The target was a GNAT family acetyltransferase from Hathewaya, with the sequence: MLYMDFEAEGIKVRNVVKDDIKTINDEIINNNCFMQNTNVLKKEDLYERFLEYYLTEGEIFLKFLNKEDEFLGFLKGRIEFKSCNMAWINCLFIKEIYIKNGLANSILKNIIKFLRNYHDVNTIYTGVAKDEKEYLDFWKGNGFQVLRVSKEFYNINEQKKDMIILGKSFMV

The starting design was a 66-residue minibinder with the sequence: MDEELEEELKKAKQKLQRLKSRLSEKMFEIIENGDDEDTKEEIRELSREIVKQKKKIAKLLEKMYD

Backbone model:
Amino acid sequence: MLYMDFEAEGIKVRNVVKDDIKTINDEIINNNCFMQNTNVLKKEDLYERFLEYYLTEGEIFLKFLNKEDEFLGFLKGRIEFKSCNMAWINCLFIKEIYIKNGLANSILKNIIKFLRNYHDVNTIYTGVAKDEKEYLDFWKGNGFQVLRVSKEFYNINEQKKDMIILGKSFMV
Amino acid sequence: MDEELEEELKKAKQKLQRLKSRLSEKMFEIIENGDDEDTKEEIRELSREIVKQKKKIAKLLEKMYD
């Protein structure tokens, strides 16, 4: 696990703890959300994902809170510590009511800044299912570029879906 | 005592770490070398093995902390 604890622009970024899992699961089930790979997450045990994060090196599992400690969303990802550090953002969940005010963009920008400054991350990747077009626009609007299309990469609910791989690289 | 469970948990955690690193390497191969079907099948297999190890770890933790 990687420790990431900071505040920026009125948003608290905290590590997910075991007791958060029930709350996060309830938010996924009971709310409309802007969530990358939504169908995969709803089918998987969030406790098993928490164990993956807690027990393996390089894993990131973050919750986002406002100043009133209300839940805004979460992020799951991983850093590979190599000669050039690379990060994957595997899942980003933001409650629908917060997307229209630019909060999701602010959260992502501050996460990227932290990865660059404190973990020397040179490239950040993400994958988006082809039918999640609003998600594609979100990542492109944050300076991510399409790098690859992987045909039939996902098998979600017995439906094969293409993955669009996006990346953002930083010059030294 | 539960030394056998602790050793089994340690091995399962180490294997999970290796599987995660290998998965990342295969994803990078897709980015670098293109959308290769053999590489994607390796990714799918690694993903299945990761699921098995997560479930194994969850079971071991239940036995150790019940």

The site had two chemically different parts. In one, the target's acidic E48, E52, E59 and E80 lay among basic R78 and K82 and nonpolar L51 and L55. In the other, target strands presented a largely hydrophobic surface of M86, W88, Y125, F153 and I165, bordered by the polar stretch from R148 to E152. The binder covered both with two helices and their connecting loop. All structures and binding outcomes described here were computed predictions, and none was measured experimentally. Each variant was compared with the baseline, the best design up to that point.

The first variant combined E25D, I30A and K55A and was predicted to bind far more weakly than the starting design. In the baseline, binder E25 formed a salt bridge with target K82, the backbone of I30 hydrogen-bonded to target R148, and K55 grazed target E48. All three side chains became shorter, but the variant could not be placed reliably on the target, so the damage could not be traced to any one of them.

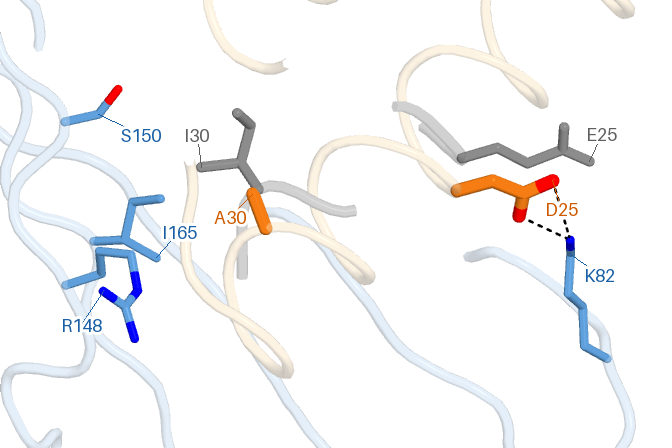
Binder substitutions I30A and E25D near target K82, R148, S150 and I165, with old side chains in gray, new ones in orange and target residues in blue. These views use one predicted model apiece and draw its polar contacts as dashes; the text counts only contacts that most of the models share.

Together, L16Q, G34R and I43V gave a much poorer predicted binder. Binder L16 had rested against target T56 and I43 against target F153, while G34 in the loop lay at the edge of target R148. No dependable bound structure emerged. Reduced nonpolar packing or a new positive charge near R148 could each have contributed.

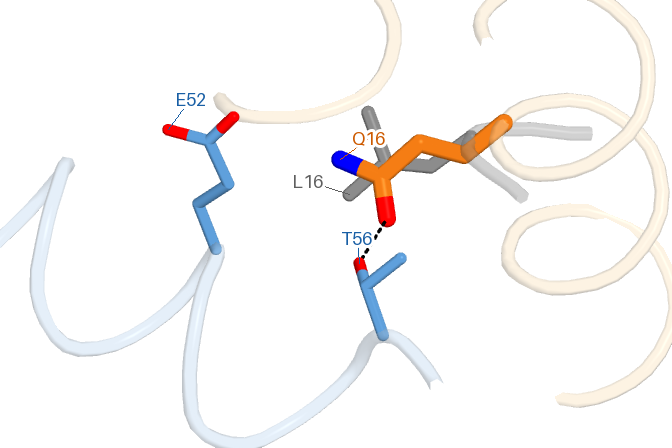
Binder substitution L16Q beside target E52 and T56.

The variant carrying N33Q, K40Y and I50H was predicted to bind far worse. Binder K40 had donated a hydrogen bond to the backbone of target K151, whereas N33 and I50 only brushed the target. Losing the lysine's amino group was one plausible cause, but the variant's position was too uncertain to show it.

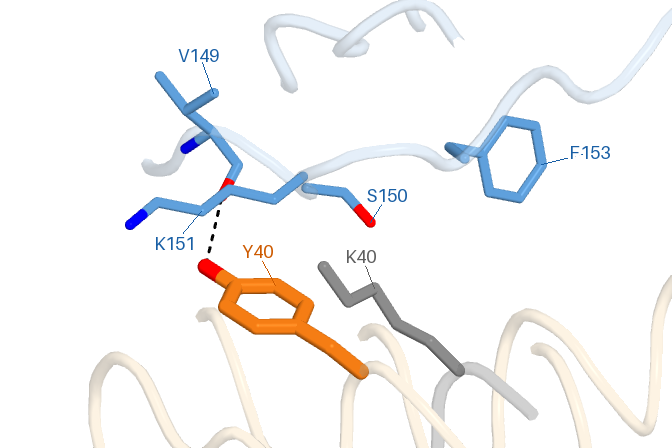
Binder substitution K40Y with target V149, S150, K151 and F153.

With K20R alone, predicted binding was much weaker. Binder K20, on the first helix, formed salt bridges with target E52 and E59 and lay against target R78. Arginine kept both bridges but brought its charge close to R78, and binder L16 and Q17 lost their packing against target T56 and E57. In this baseline, the larger group apparently could not fit without disturbing its neighbors.

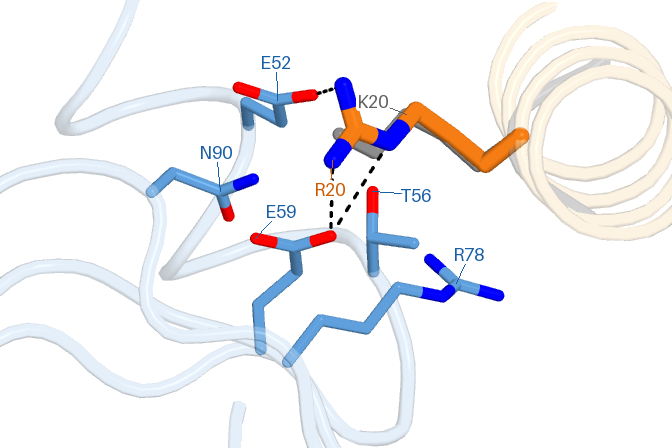
Binder substitution K20R among target E52, T56, E59 and R78.

K55N, on the second helix, made a poorer predicted binder. Lysine and asparagine both made only marginal contact with target E48, so direct contacts did not explain the result. Removing a positive charge may have weakened a longer-range attraction to this acidic region.

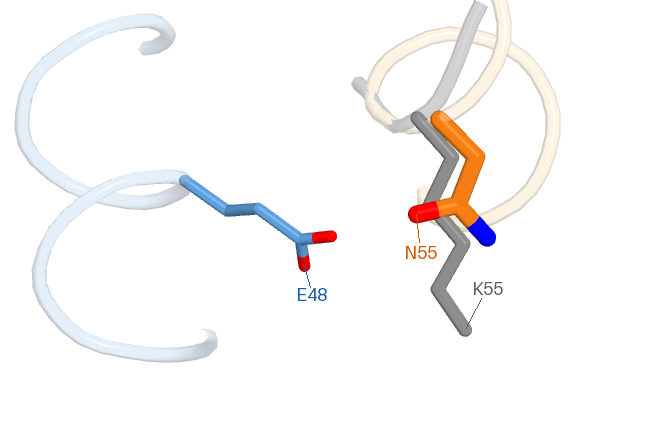
Binder substitution K55N opposite target E48.

A variant with K20Y, S21K and I30D was predicted to bind far more weakly. It had no trustworthy binding pose, leaving only chemical inference. Tyrosine could not replace the salt bridges from binder K20 to target E52 and E59, S21K added a positive charge near target R78, and I30D put an acid near the hydrophobic surface.

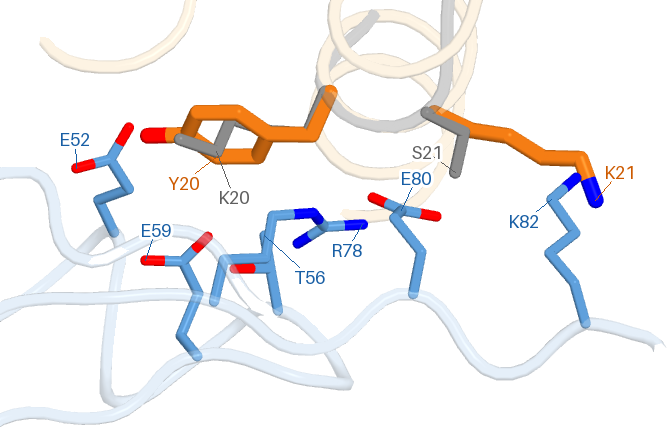
Binder substitutions K20Y and S21K, laid onto the baseline's pose, with target E52, E59, R78 and E80.

The single substitution F28I was predicted to bind more tightly, and the variant became the baseline. Phenylalanine at this first-helix position had packed against target M86, whereas isoleucine engaged both M86 and Y125. Elsewhere, binder L16 gained contact with target E52, S21 gained a hydrogen bond to target E80, and S24 moved its hydrogen bond from target E80 to W88. The smaller, branched side chain probably let the whole helix settle more favorably.

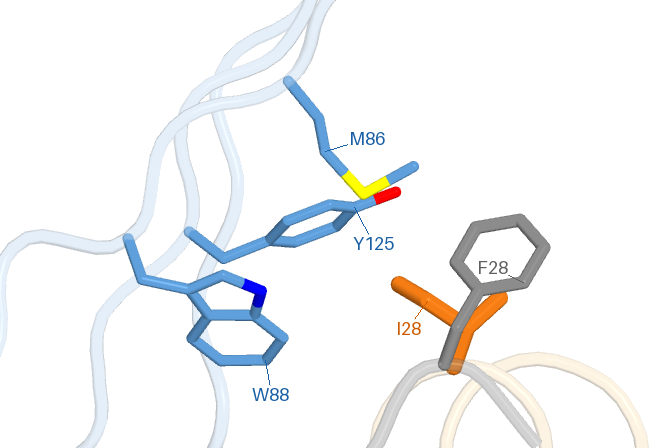
Binder substitution F28I with target M86, W88 and Y125.

On this new baseline, I43G was predicted to bind worse. Binder I43 had packed against target F153, and glycine made no lasting contact with the target. Farther along the helix, binder K54 lost a salt bridge to target E44, though it also moved away from the like charge of target R49. The loss of hydrophobic contact, perhaps with a less stable helix, was the likely cost.

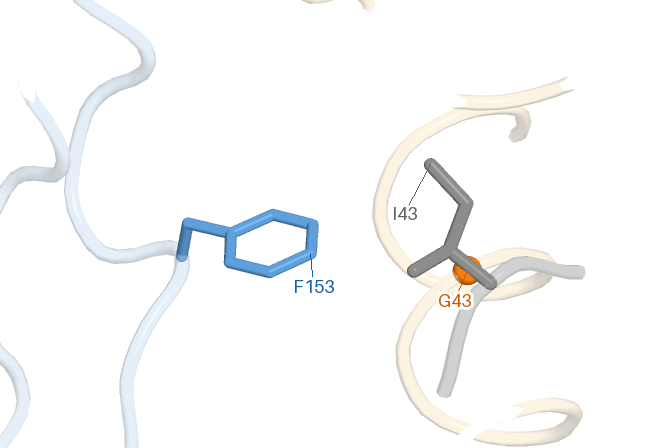
Binder substitution I43G next to target F153.

S24N left predicted binding essentially unchanged and was not kept. Like serine, asparagine lay against target E80 and hydrogen-bonded to target W88, suggesting that either small polar residue could serve. A hydrogen bond from binder S21 to target R78 and packing between binder K54 and target E48 disappeared without an evident penalty.

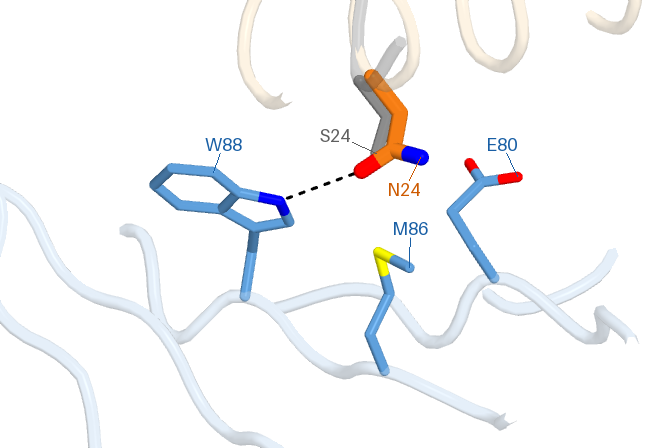
Binder substitution S24N near target E80, M86 and W88.

Combining K20D, I43L and R44I produced a far poorer predicted binder. Its placement was unreliable, but aspartate put a negative charge where binder K20 had paired with target E52 and E59, making repulsion a likely factor. The other substitutions altered the residue packed against target F153 and removed the arginine that had hydrogen-bonded to the backbone of target E152.

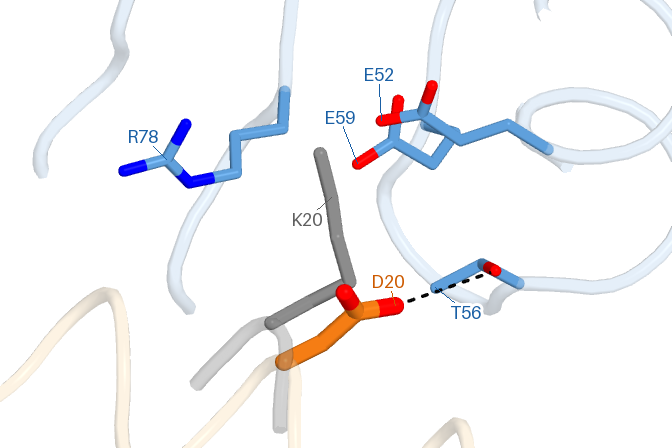
Binder substitution K20D with target E52, T56, E59 and R78.

The variant with E32L, D35R and K55E was predicted to bind much more weakly. In the baseline, binder E32 scarcely met target R148, but D35 in the loop hydrogen-bonded to target S150 and the backbone of K151, and K55 now formed a salt bridge with target E48. The two charge reversals could have disrupted both of these attachments, although no credible complex was available to confirm it.

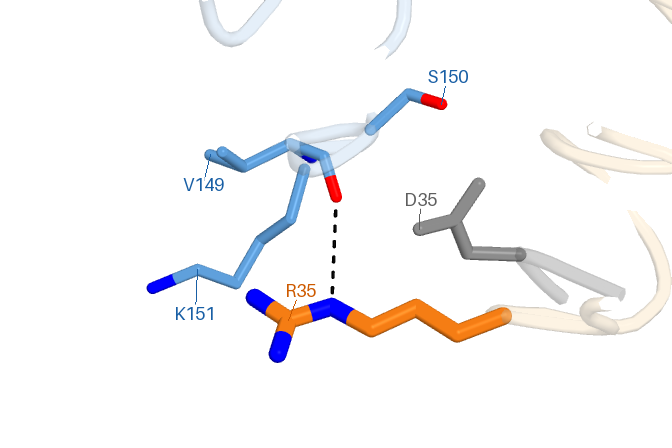
Binder substitution D35R beside target V149, S150 and K151.

When K20E, K54R and I57E were introduced together, predicted binding was far worse. Binder E20 lost the lysine's salt bridges and sat near the like charge of target E59, while binder R54 took over the pairing with target E52 and E59. Binder E57 packed against target L55 and binder L61 reached target Y54, but Q17 lost its hold on target E57. The new contacts evidently did not offset the losses, of which the charge reversal at position 20 seemed the most serious.

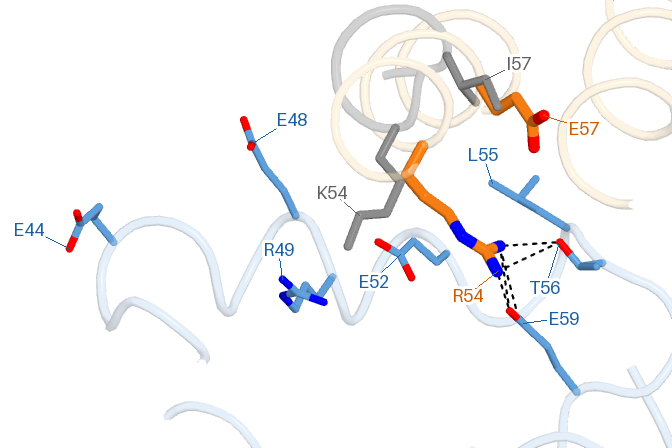
Binder substitutions K54R and I57E with target E44, E48, R49, E52, L55 and E59.

The combination of I30L, I31V and K54R gave a better predicted binder and was carried forward as the baseline. Binder positions 30 and 31 both kept their backbone hydrogen bonds to target R148. L30 added packing against target F153, while the smaller V31 retained target L147 and I165 but gave up W88 and Y125. Binder R54 formed a salt bridge with target E52 in place of E44 and lay against target R49 despite their like charges. Binder S24 lost its hydrogen bond to target W88. The added packing or the new salt bridge may have supplied the gain, but no substitution was tested alone.

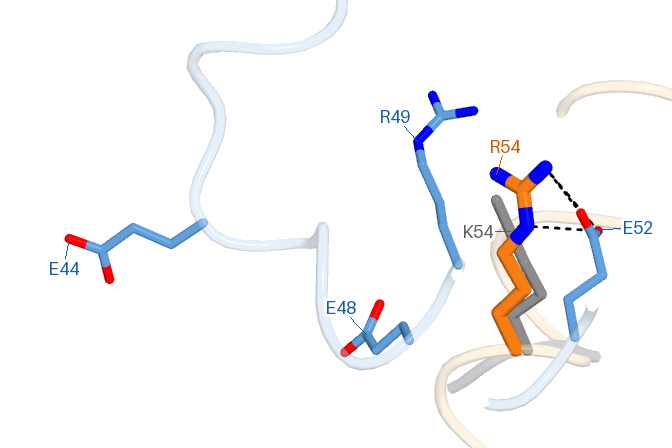
Binder substitution K54R among target E44, E48, R49 and E52.

With S21T, the design was predicted to bind about as well as the baseline, which was retained. Threonine preserved serine's hydrogen bonds to target R78 and E80 and added packing against E80. The shared hydroxyl group appeared to matter more than the extra methyl group.

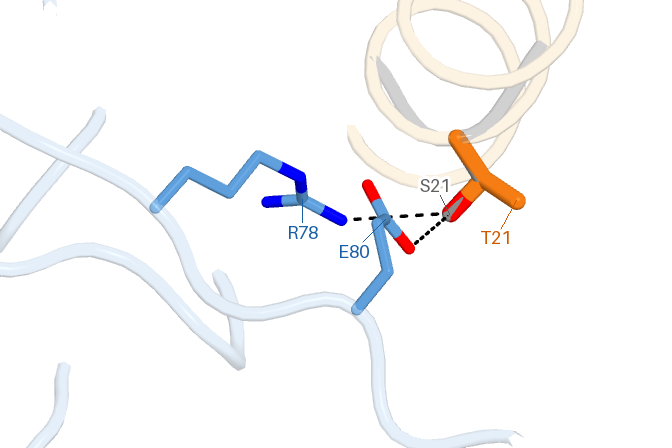
Binder substitution S21T with target R78 and E80.

A variant containing K20R, S21T and E25D showed little change in predicted binding and was not adopted. Binder R20 bridged to target E52 and E59 and, though again close to target R78, now hydrogen-bonded to the backbone of target E57. Binder T21 bonded to target E80 but not R78, D25 kept the salt bridge to target K82, and S24 regained its bond to target W88. Since K20R had been very costly earlier, its effect seemed to depend on the altered baseline, the accompanying substitutions, or both.

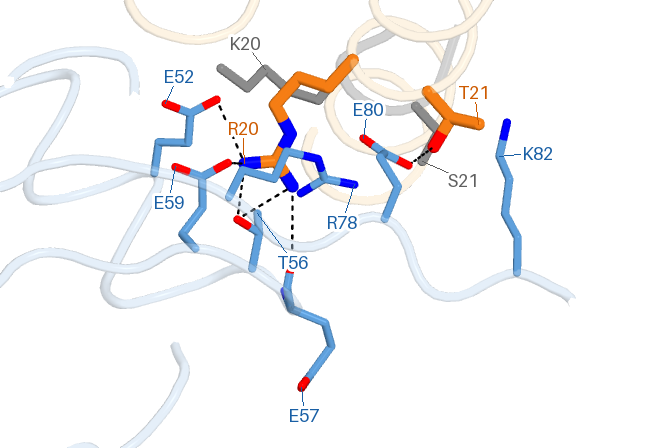
Binder substitutions K20R and S21T with target E52, E57, E59, R78 and E80.

R44H made no appreciable difference to predicted binding, so the baseline stood. Arginine had hydrogen-bonded to the backbone of target E152, whereas histidine bonded to the backbone of target F153 and packed against that residue. Binder K40 also gained contact with F153, and S24 a hydrogen bond to target E80. One backbone attachment apparently substituted for the other.

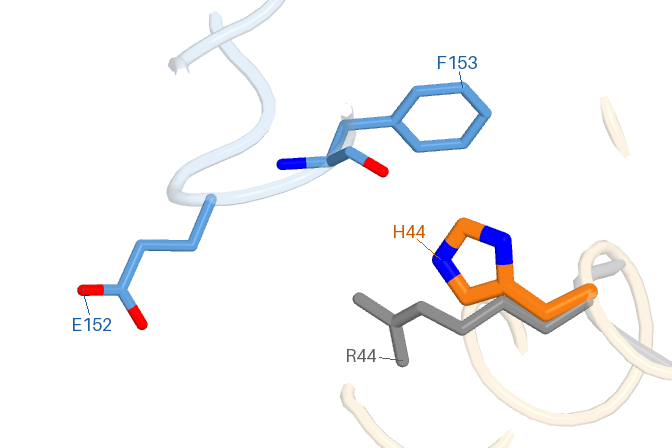
Binder substitution R44H beside target E152 and F153.

The best design carried F28I, I30L, I31V and K54R. It was predicted to bind far more tightly than the starting design, with a confidently modelled interface, and had the sequence: MDEELEEELKKAKQKLQRLKSRLSEKMIELVENGDDEDTKEEIRELSREIVKQRKKIAKLLEKMYD

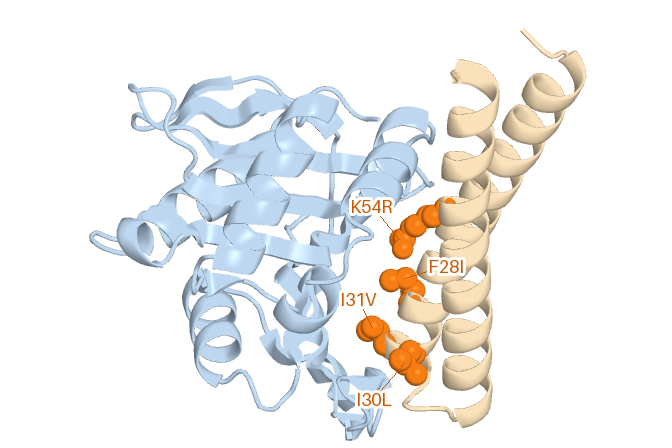
The final complex, with the target in pale blue, the binder in pale orange and side chains that differ from the start as orange spheres.

On the charged part of this target, the predictions favored positive binder residues facing the acids: lysine at 20 for target E52 and E59, arginine at 54 for E52, and lysine at 55 for E48. Arginine at 20 was tolerated in only one of two settings. Small polar residues at binder positions 21 and 24 suited the region around target R78 and E80, and an acid at 25 paired with target K82.

On the hydrophobic part, the predictions favored isoleucine over phenylalanine at binder position 28, alongside nonpolar side chains at 27, 30, 31 and 43, with hydrogen-bonding residues at 35, 40 and 44 holding the target's S150 to F153 stretch. They argued against removing the side chain at 43 or the positive charge at 55. Acidic or aromatic residues at 20 and a charge reversal at 35 also accompanied large predicted losses, although these were seen only in combination with other substitutions.